# Changing an antibody's contacts with an archaeal RNA-binding protein

Target sequence: MCESEIYIIHKGTEVMEKFMDEVVFVNVDNDKITFGKMFGEEKDLTGYKIVAIDLLNHRILTEKI

Starting antibody Fv: VH: DVQLVESGGGLVQPGGSLRLSCTVSGISVNDYVMTWVRQAPGKGLEYIGYISSGGSTNYADSVKGRFTISKDTSKNTVYLQMNSLRAEDTAVYYCARPSTNFNDDPLWGQGTLVTVSS VL: DIQMTQSPSTLSASVGDRVTITCQSSQNITPLFILSWYQQKPGKAPKLLIYWTRLLESGVPSRFSGSGSGTEFTLTISSLQPDDFATYYCAGGGPDSPLTFGQGTKLEIK

Here is the predicted structure of the unmutated complex.
């Protein structure tokens, strides 16, 4: 399916932390990013930006501003 | 000022155990991923593992099952519990905090030496 | 797992020289592979120089540059200064590839 995984990049240690999976929508409002699953669960990241989207593998990378 | 100070290194026999501490000042360990990296004498850097702000952990294959990362928020300290130690675990062990934003520098401690020898 | 191989292992150069250090991954990497360069002096913790293959860290002199794609990445110092004699490491990681360091390149004064 076209569900996405969301990662947080931790610059300087090169750690990529999985924040959320099974994401089907993303809403961006300034420095707030909201991620939602098909049925109900939403999480957000405030003070973060999307830095890369891998469309082939359905992955979204975020990083603290 | 933010500081990371590793401690608990020393001499230990093969098969033994040792717990390293990374004491953090100026920030909360609950706000950042905290990472352990080691460097054997005269060798390159090797990733060990991390603990996320939420407490999730990840480990390199070379230490998985033998090493455990944990934290104590009341002491603002991250731990590396090392069990079943081997000679190849001899290294300087660093803890590190990533950059706090895109324009900020990451911080590394000064390291603590662990020697595994008979 | 992806392995990072640096070349050369040791490099002798003079102040003012242009030097290039290469890092090669063992297999093709995904678009989300992040490649960084670190500098380490004896007895000190590593210092991040370059992030995302080519982005200079704050405070890093512009004589440092990074480039590369696919499996081959380079760190270039356009005019070597006395402060640049150190060991350099590439480091790479991605969602499918745990963080991996190259073995290091020692840059020595000729």
């Amino acid at each position: 399916m076209c569900e996405s995984e969301i990662y947080i990049i931790h610059k300087g240690t090169e750690v990529m932390e999985k924040f959320m999976d099974e994401v089907v929508f993303v809403n961006v409002d300034n420095d707030k990013i909201t991620f939602g699953k098909m049925f109900g669960e939403e999480k957000d990241l405030t003070g973060y930006k999307i830095v890369a989207i891998d469309l082939l593998n359905h992955r979204i990378l975020t990083e603290k501003i | 000022d933010v500081q990371l100070v590793e401690s608990g290194g020393g001499l230990v026999q093969p098969g033994g155990s040792l717990r390293l501490s990374c004491t953090v000042s100026g920030i909360s360990v609950n706000d950042y991923v905290m990472t352990w990296v080691r460097q054997a004498p005269g060798k390159g850097l090797e990733y060990i593992g991390y603990i996320s702000s939420g407490g999730s952990t990840n480990y390199a294959d070379s230490v998985k099952g033998r090493f455990t990362i944990s934290k104590d928020t009341s002491k603002n300290t991250v731990y590396l519990q090392m069990n079943s130690l081997r000679a190849e675990d001899t290294a300087v062990y660093y803890c590190a905090r990533p950059s706090t934003n895109f324009n900020d520098d990451p911080l590394w401690g000064q390291g603590t030496l662990v020697t595994v020898s008979s | 797992d992806i392995q990072m191989t640096q070349s050369p292992s040791t490099l002798s150069a003079s102040v003012g020289d242009r030097v290039t250090i290469t890092c090669q991954s063992s297999q093709n990497i995904t678009p989300l592979f992040i490649l960084s360069w670190y500098q380490q002096k004896p007895g000190k913790a590593p210092k991040l120089l370059i992030y995302w293959t080519r982005l200079l860290e704050s405070g890093v002199p512009s004589r440092f540059s990074g480039s590369g794609s696919g499996t081959e990445f380079t760190l270039t110092i356009s005019s070597l200064q006395p402060d640049d004699f150190a060991t350099y490491y590439c480091a790479g990681g991605g969602p499918d590839s745990p963080l991996t360091f190259g073995q290091g390149t020692k840059l020595e004064i000729k």

Our target was an RNA-binding protein from Candidatus Altarchaeales, or possibly one domain of it. The structures and outcomes we discuss came from computation: plausible, but never checked by measurement. Numbering runs sequentially along each chain.

The site centred on the target's Lys11–Gly12–Thr13 loop and neighbouring strands. The heavy chain lay against this loop, His10 and Val15. The light chain covered the target's hydrophobic Ile9, Met16 and Leu61 and met its charged Lys11, Glu14, Arg59 and Glu63. Each mutant was compared with the reference, the best design up to that point.

## Tyrosine in place of heavy-chain Phe102

With tyrosine in place of Phe102 in CDR-H3, predicted affinity held steady. The residue stopped touching the target's Glu63 but kept its backbone hydrogen bond to Lys11, suggesting that the ring contact mattered little.

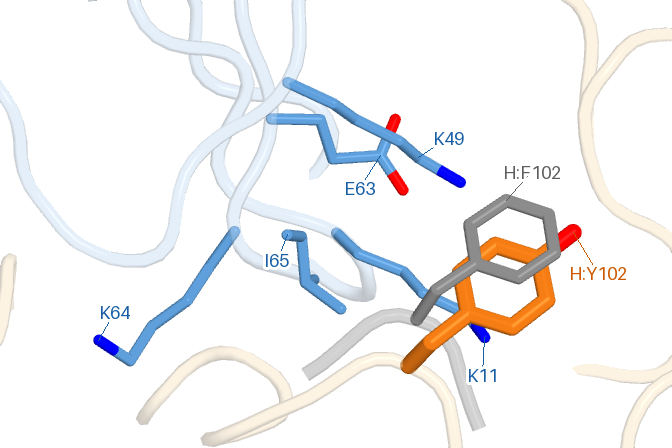
Tyrosine in place of heavy-chain Phe102 near the target's Lys11 and Glu63, with the old side chain gray, the new one orange and target residues blue. In every panel, a dashed line is a polar contact in that particular model; the text follows the consensus of the predictions, so the two can differ.

## Changes at heavy-chain Ser99 and light-chain Leu32 and Pro95

Glycine in place of heavy-chain Ser99, with phenylalanine and valine in place of light-chain Leu32 and Pro95, left predicted binding about level. Glycine preserved the backbone hydrogen bond to the target's Lys11, which needs no side chain. Phenylalanine exchanged the target's Arg59 for Ala52 and Ile53, while valine kept proline's partners.

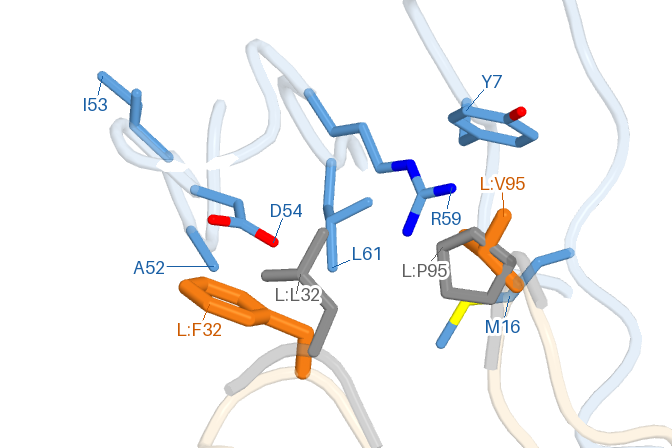
Phenylalanine and valine in place of light-chain Leu32 and Pro95, with target residues including Tyr7, Asp54 and Leu61.

## Changes at heavy-chain Tyr50 and Ser52

Lysine in place of Tyr50 and arginine in place of Ser52, both in CDR-H2, made a poorer predicted binder. The originals had rested on the target's Val15 and Glu17, respectively. The mutant could not be placed reliably, so we could only suspect that long, charged side chains fitted badly, even beside a glutamate.

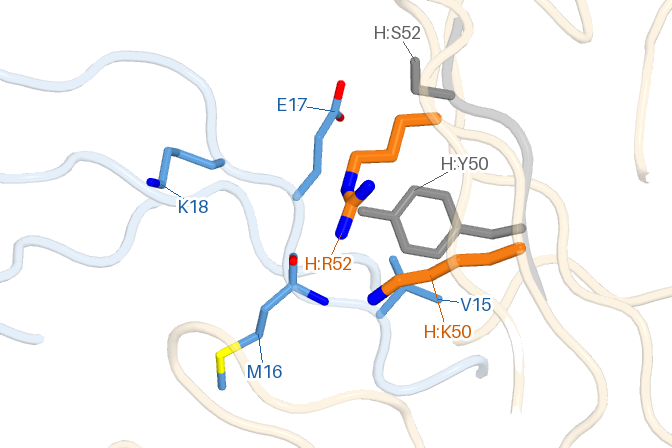
Lysine and arginine in place of heavy-chain Tyr50 and Ser52, laid onto the earlier pose near the target's Val15 and Glu17.

## Isoleucine in place of heavy-chain Pro98

Predicted affinity fell with isoleucine in place of Pro98. Proline had nestled against the target's His10 and Thr13, and its ring may have held CDR-H3 in shape. The mutant's position was too uncertain to tell.

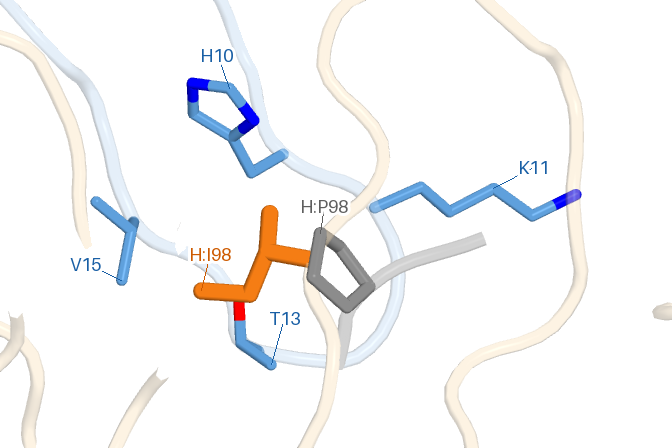
Isoleucine in place of heavy-chain Pro98, laid onto the earlier pose beside the target's His10 and Thr13.

## Changes at light-chain Ile34, Tyr51 and Leu99

Glycine in place of Ile34, histidine in place of Tyr51 and valine in place of Leu99 were predicted to destabilize the complex. Isoleucine had covered the target's Ile9 and Met16, tyrosine had hydrogen-bonded to Glu63, and leucine had touched Glu14. Shrinking all three perhaps removed too much packing, although no dependable pose emerged.

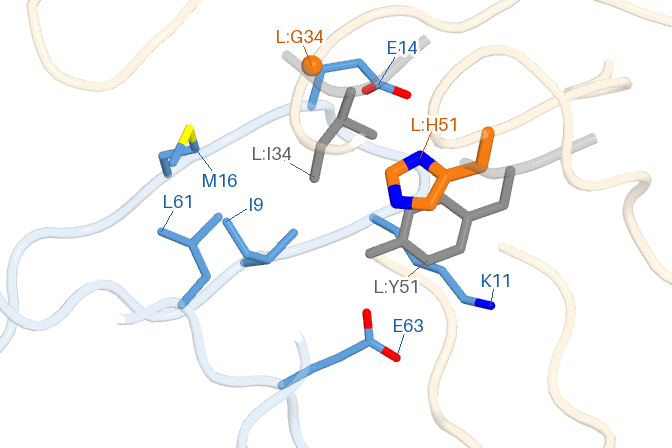
Glycine and histidine in place of light-chain Ile34 and Tyr51, with the target's Ile9, Met16 and Glu63.

## Valine in place of light-chain Pro95

On its own, valine in place of Pro95 made no real difference to predicted affinity. This CDR-L3 residue lost the target's Met16 but stayed against Tyr7 and Arg59, so either compact, nonpolar side chain seemed adequate.

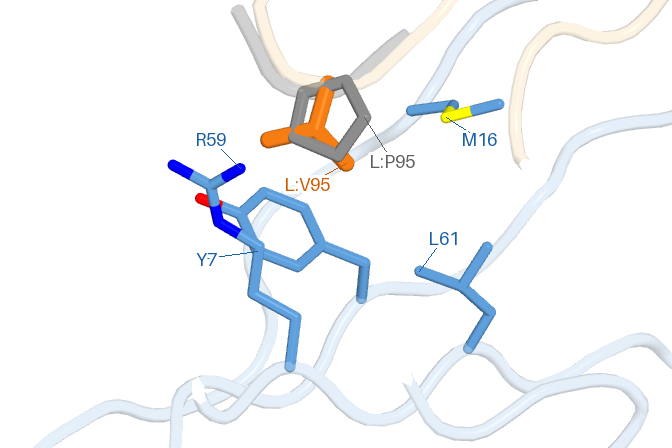
Valine in place of light-chain Pro95, with the target's Tyr7, Met16 and Arg59.

## Changes at light-chain Leu32, Ile34 and Leu99

Isoleucine in place of Leu32, threonine in place of Ile34 and arginine in place of Leu99 were predicted to diminish binding. The original residues had contacted the target's Leu61, Ile9 and Glu14, among others. Adding polarity there may have been costly, but without a trustworthy pose the cause remained open.

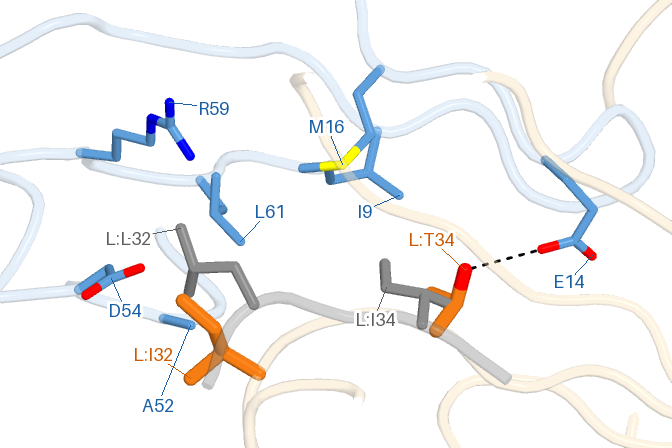
Isoleucine and threonine in place of light-chain Leu32 and Ile34, with the target's Ile9, Met16 and Leu61.

## Changes at heavy-chain Ser99 and light-chain Asp96

Alanine in place of heavy-chain Ser99 and proline in place of light-chain Asp96 gave a comparable predicted binder. Alanine retained the backbone bond to the target's Lys11. Proline gave up a salt bridge and simply leaned on the target's Arg59, a loss that new hydrogen bonds elsewhere may have offset. The starting design remained the reference.

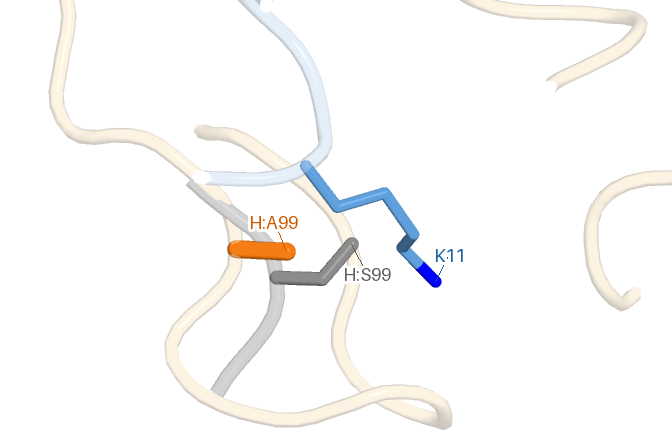
Alanine in place of heavy-chain Ser99, beside the target's Lys11.

## Changes at heavy-chain Ser99 and light-chain Tyr51

With glutamate in place of both heavy-chain Ser99 and light-chain Tyr51, predicted affinity rose sharply. Heavy-chain Glu99 kept the backbone bond and added a salt bridge to the target's Lys64. Nearby, heavy-chain Asn101 and Asn103 gained hydrogen bonds to the target's Tyr48 and Lys64.

Light-chain Glu51, in the framework, traded tyrosine's hydrogen bond to the target's Glu63 for a salt bridge to Lys11. It also sat near the target's negative Glu14 and Glu63, but the attraction to the lysines apparently outweighed that repulsion. Neither change could be credited alone, and both entered the reference.

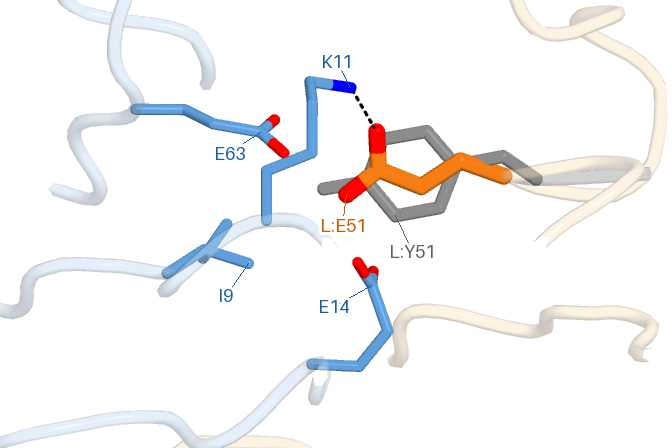
Glutamate in place of light-chain Tyr51, with the target's Lys11, Glu14 and Glu63.

## Leucine in place of light-chain Gly93

Leucine in place of Gly93 in CDR-L3 produced a far poorer predicted binder. Glycine had only grazed the target's Met16, and the mutant found no convincing pose. There was probably too little room for leucine.

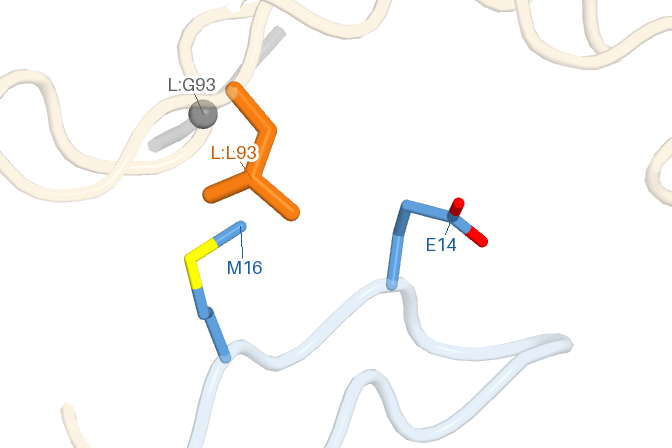
Leucine in place of light-chain Gly93, near the target's Glu14 and Met16.

## Alanine in place of light-chain Gly93

Alanine in place of Gly93 was predicted to boost binding. It brushed the target's Glu14 as well as Met16. Such faint contacts explained little, but a methyl group may have filled a gap too small for leucine, or steadied the loop. This mutant became the reference.

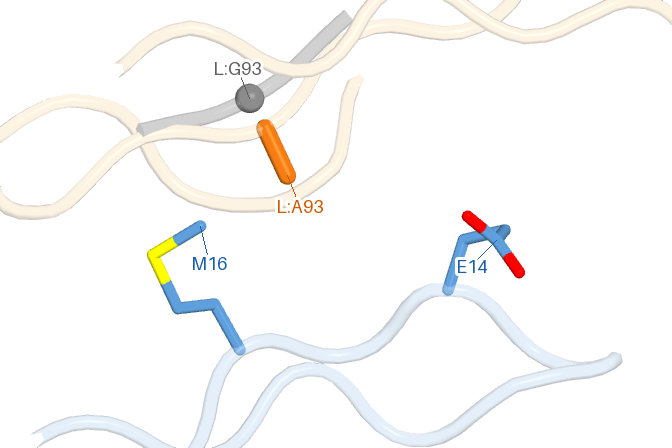
Alanine in place of light-chain Gly93, near the target's Glu14 and Met16.

## Glycine in place of light-chain Pro31

Putting glycine in place of Pro31 in CDR-L1 was predicted to destabilize the complex. Proline had made no consistent contact in the reference, and glycine merely skimmed the target's Asp54 and Asn57. Yet the heavy chain lost its bonds to the target's Lys64 and Tyr48. A looser loop may have shifted the whole fit.

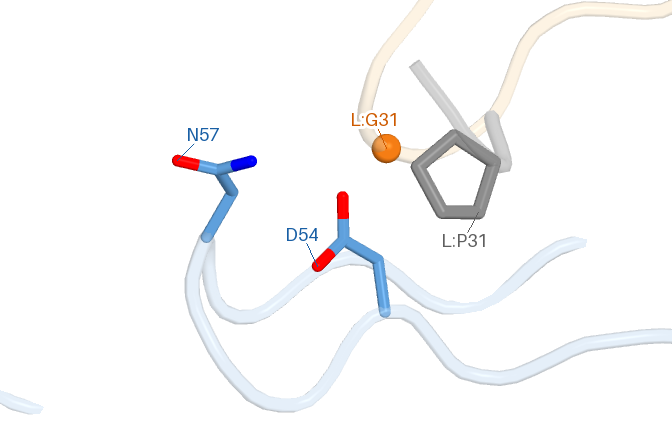
Glycine in place of light-chain Pro31 near the target's Asp54 and Asn57, with the old binder laid onto the new pose.

## Changes at heavy-chain Asn101 and light-chain Ile34 and Leu99

Glutamine in place of heavy-chain Asn101, with valine and tyrosine in place of light-chain Ile34 and Leu99, made predicted affinity fall steeply. Glutamine lost the hydrogen bond to the target's Tyr48, and valine hardly reached Ile9. Tyrosine bonded to the backbone of the target's Thr13, while light-chain Tyr38 lost its own bond there. The larger ring may have displaced an existing interaction, although no change was isolated.

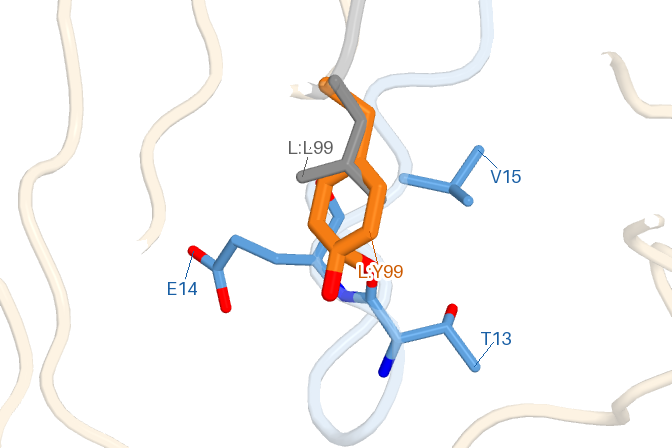
Tyrosine in place of light-chain Leu99, with the target's Thr13, Glu14 and Val15.

## Changes at light-chain Leu32, Ile34 and Trp52

Isoleucine in place of Leu32, phenylalanine in place of Ile34 and lysine in place of Trp52 were predicted to diminish binding greatly. Isoleucine lost the target's Ala52 and Arg59, whereas phenylalanine spread from Ile9 onto Met16, Val51 and Leu61. Lysine formed a salt bridge with the target's Glu63 but abandoned tryptophan's packing on Ile9 and Val51. The heavy-chain bonds to the target's Lys64 and Tyr48 also vanished. The new contacts apparently could not compensate.

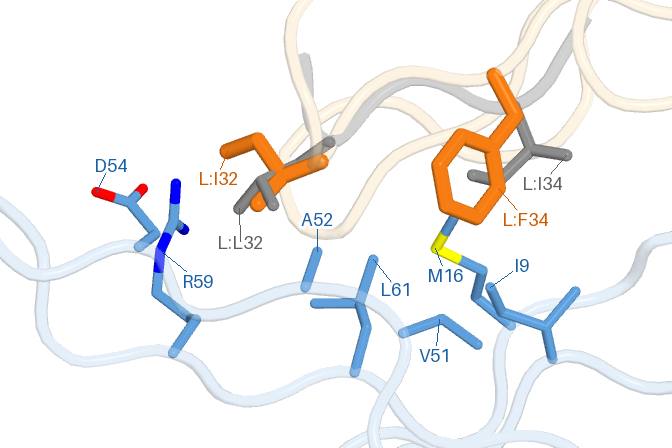
Isoleucine and phenylalanine in place of light-chain Leu32 and Ile34, with the target's Ile9, Val51 and Leu61.

## Changes at heavy-chain Pro106 and light-chain Ile34 and Trp52

Threonine in place of heavy-chain Pro106, with valine and phenylalanine in place of light-chain Ile34 and Trp52, yielded a better predicted binder. Threonine stayed against the target's Gly12, and valine reached Met16 as well as Ile9. Phenylalanine still covered the target's Ile9 and Val51, touching Glu63 without tryptophan's hydrogen bond.

The smaller hydrophobic pair may have let the light chain settle closer, since its Pro31 and Leu32 also gained contacts. The improvement came despite lost bonds from heavy-chain Glu99 and Asn101 to the target's Lys64 and Tyr48. All three changes were kept.

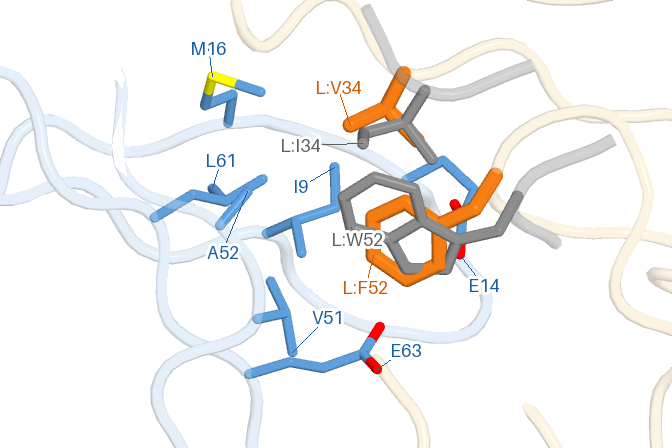
Valine and phenylalanine in place of light-chain Ile34 and Trp52, with the target's Ile9, Met16, Val51 and Glu63.

## What this target wants

That last mutant was the best overall, a far better predicted binder than the start, with a confidently modelled interface. It carried heavy-chain Glu99 and Thr106 and light-chain Val34, Glu51, Phe52 and Ala93.

Final sequence: VH: DVQLVESGGGLVQPGGSLRLSCTVSGISVNDYVMTWVRQAPGKGLEYIGYISSGGSTNYADSVKGRFTISKDTSKNTVYLQMNSLRAEDTAVYYCARPETNFNDDTLWGQGTLVTVSS VL: DIQMTQSPSTLSASVGDRVTITCQSSQNITPLFVLSWYQQKPGKAPKLLIEFTRLLESGVPSRFSGSGSGTEFTLTISSLQPDDFATYYCAGAGPDSPLTFGQGTKLEIK

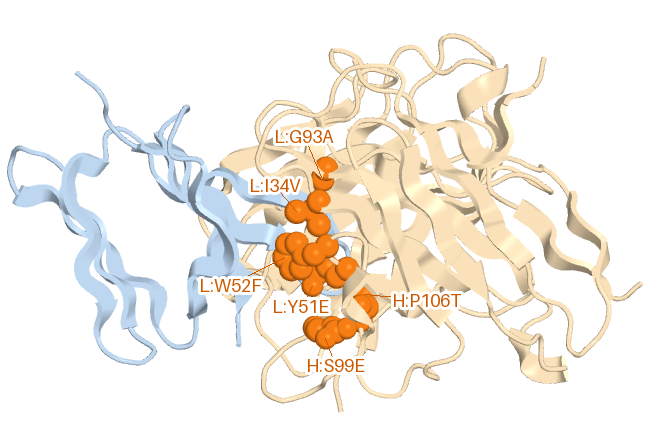
The final complex, with the target pale blue, the binder pale orange and side chains that differ from the start as orange spheres.

The predictions favored surrounding the target's Lys11 with a backbone hydrogen bond from heavy-chain position 99 and acidic side chains at light-chain positions 51 and 57. Glutamate at heavy-chain 99 belonged to the largest gain, although its bridge to the target's Lys64 did not persist. Light-chain Ser36 and Tyr38, never varied, supplied hydrogen bonds to the target's Glu14 and loop backbone.

Over the target's Ile9, Met16, Val51 and Leu61, the predictions favored hydrophobic light-chain residues: leucine at 32, a modest aliphatic side chain at 34 and an aromatic ring at 52. They also preferred alanine at light-chain 93, and keeping heavy-chain Pro98 and light-chain Pro31.

They argued against bulk at light-chain 93 and, less directly because those changes came in groups, against replacing light-chain Leu99 or putting lysine or arginine in place of packing residues.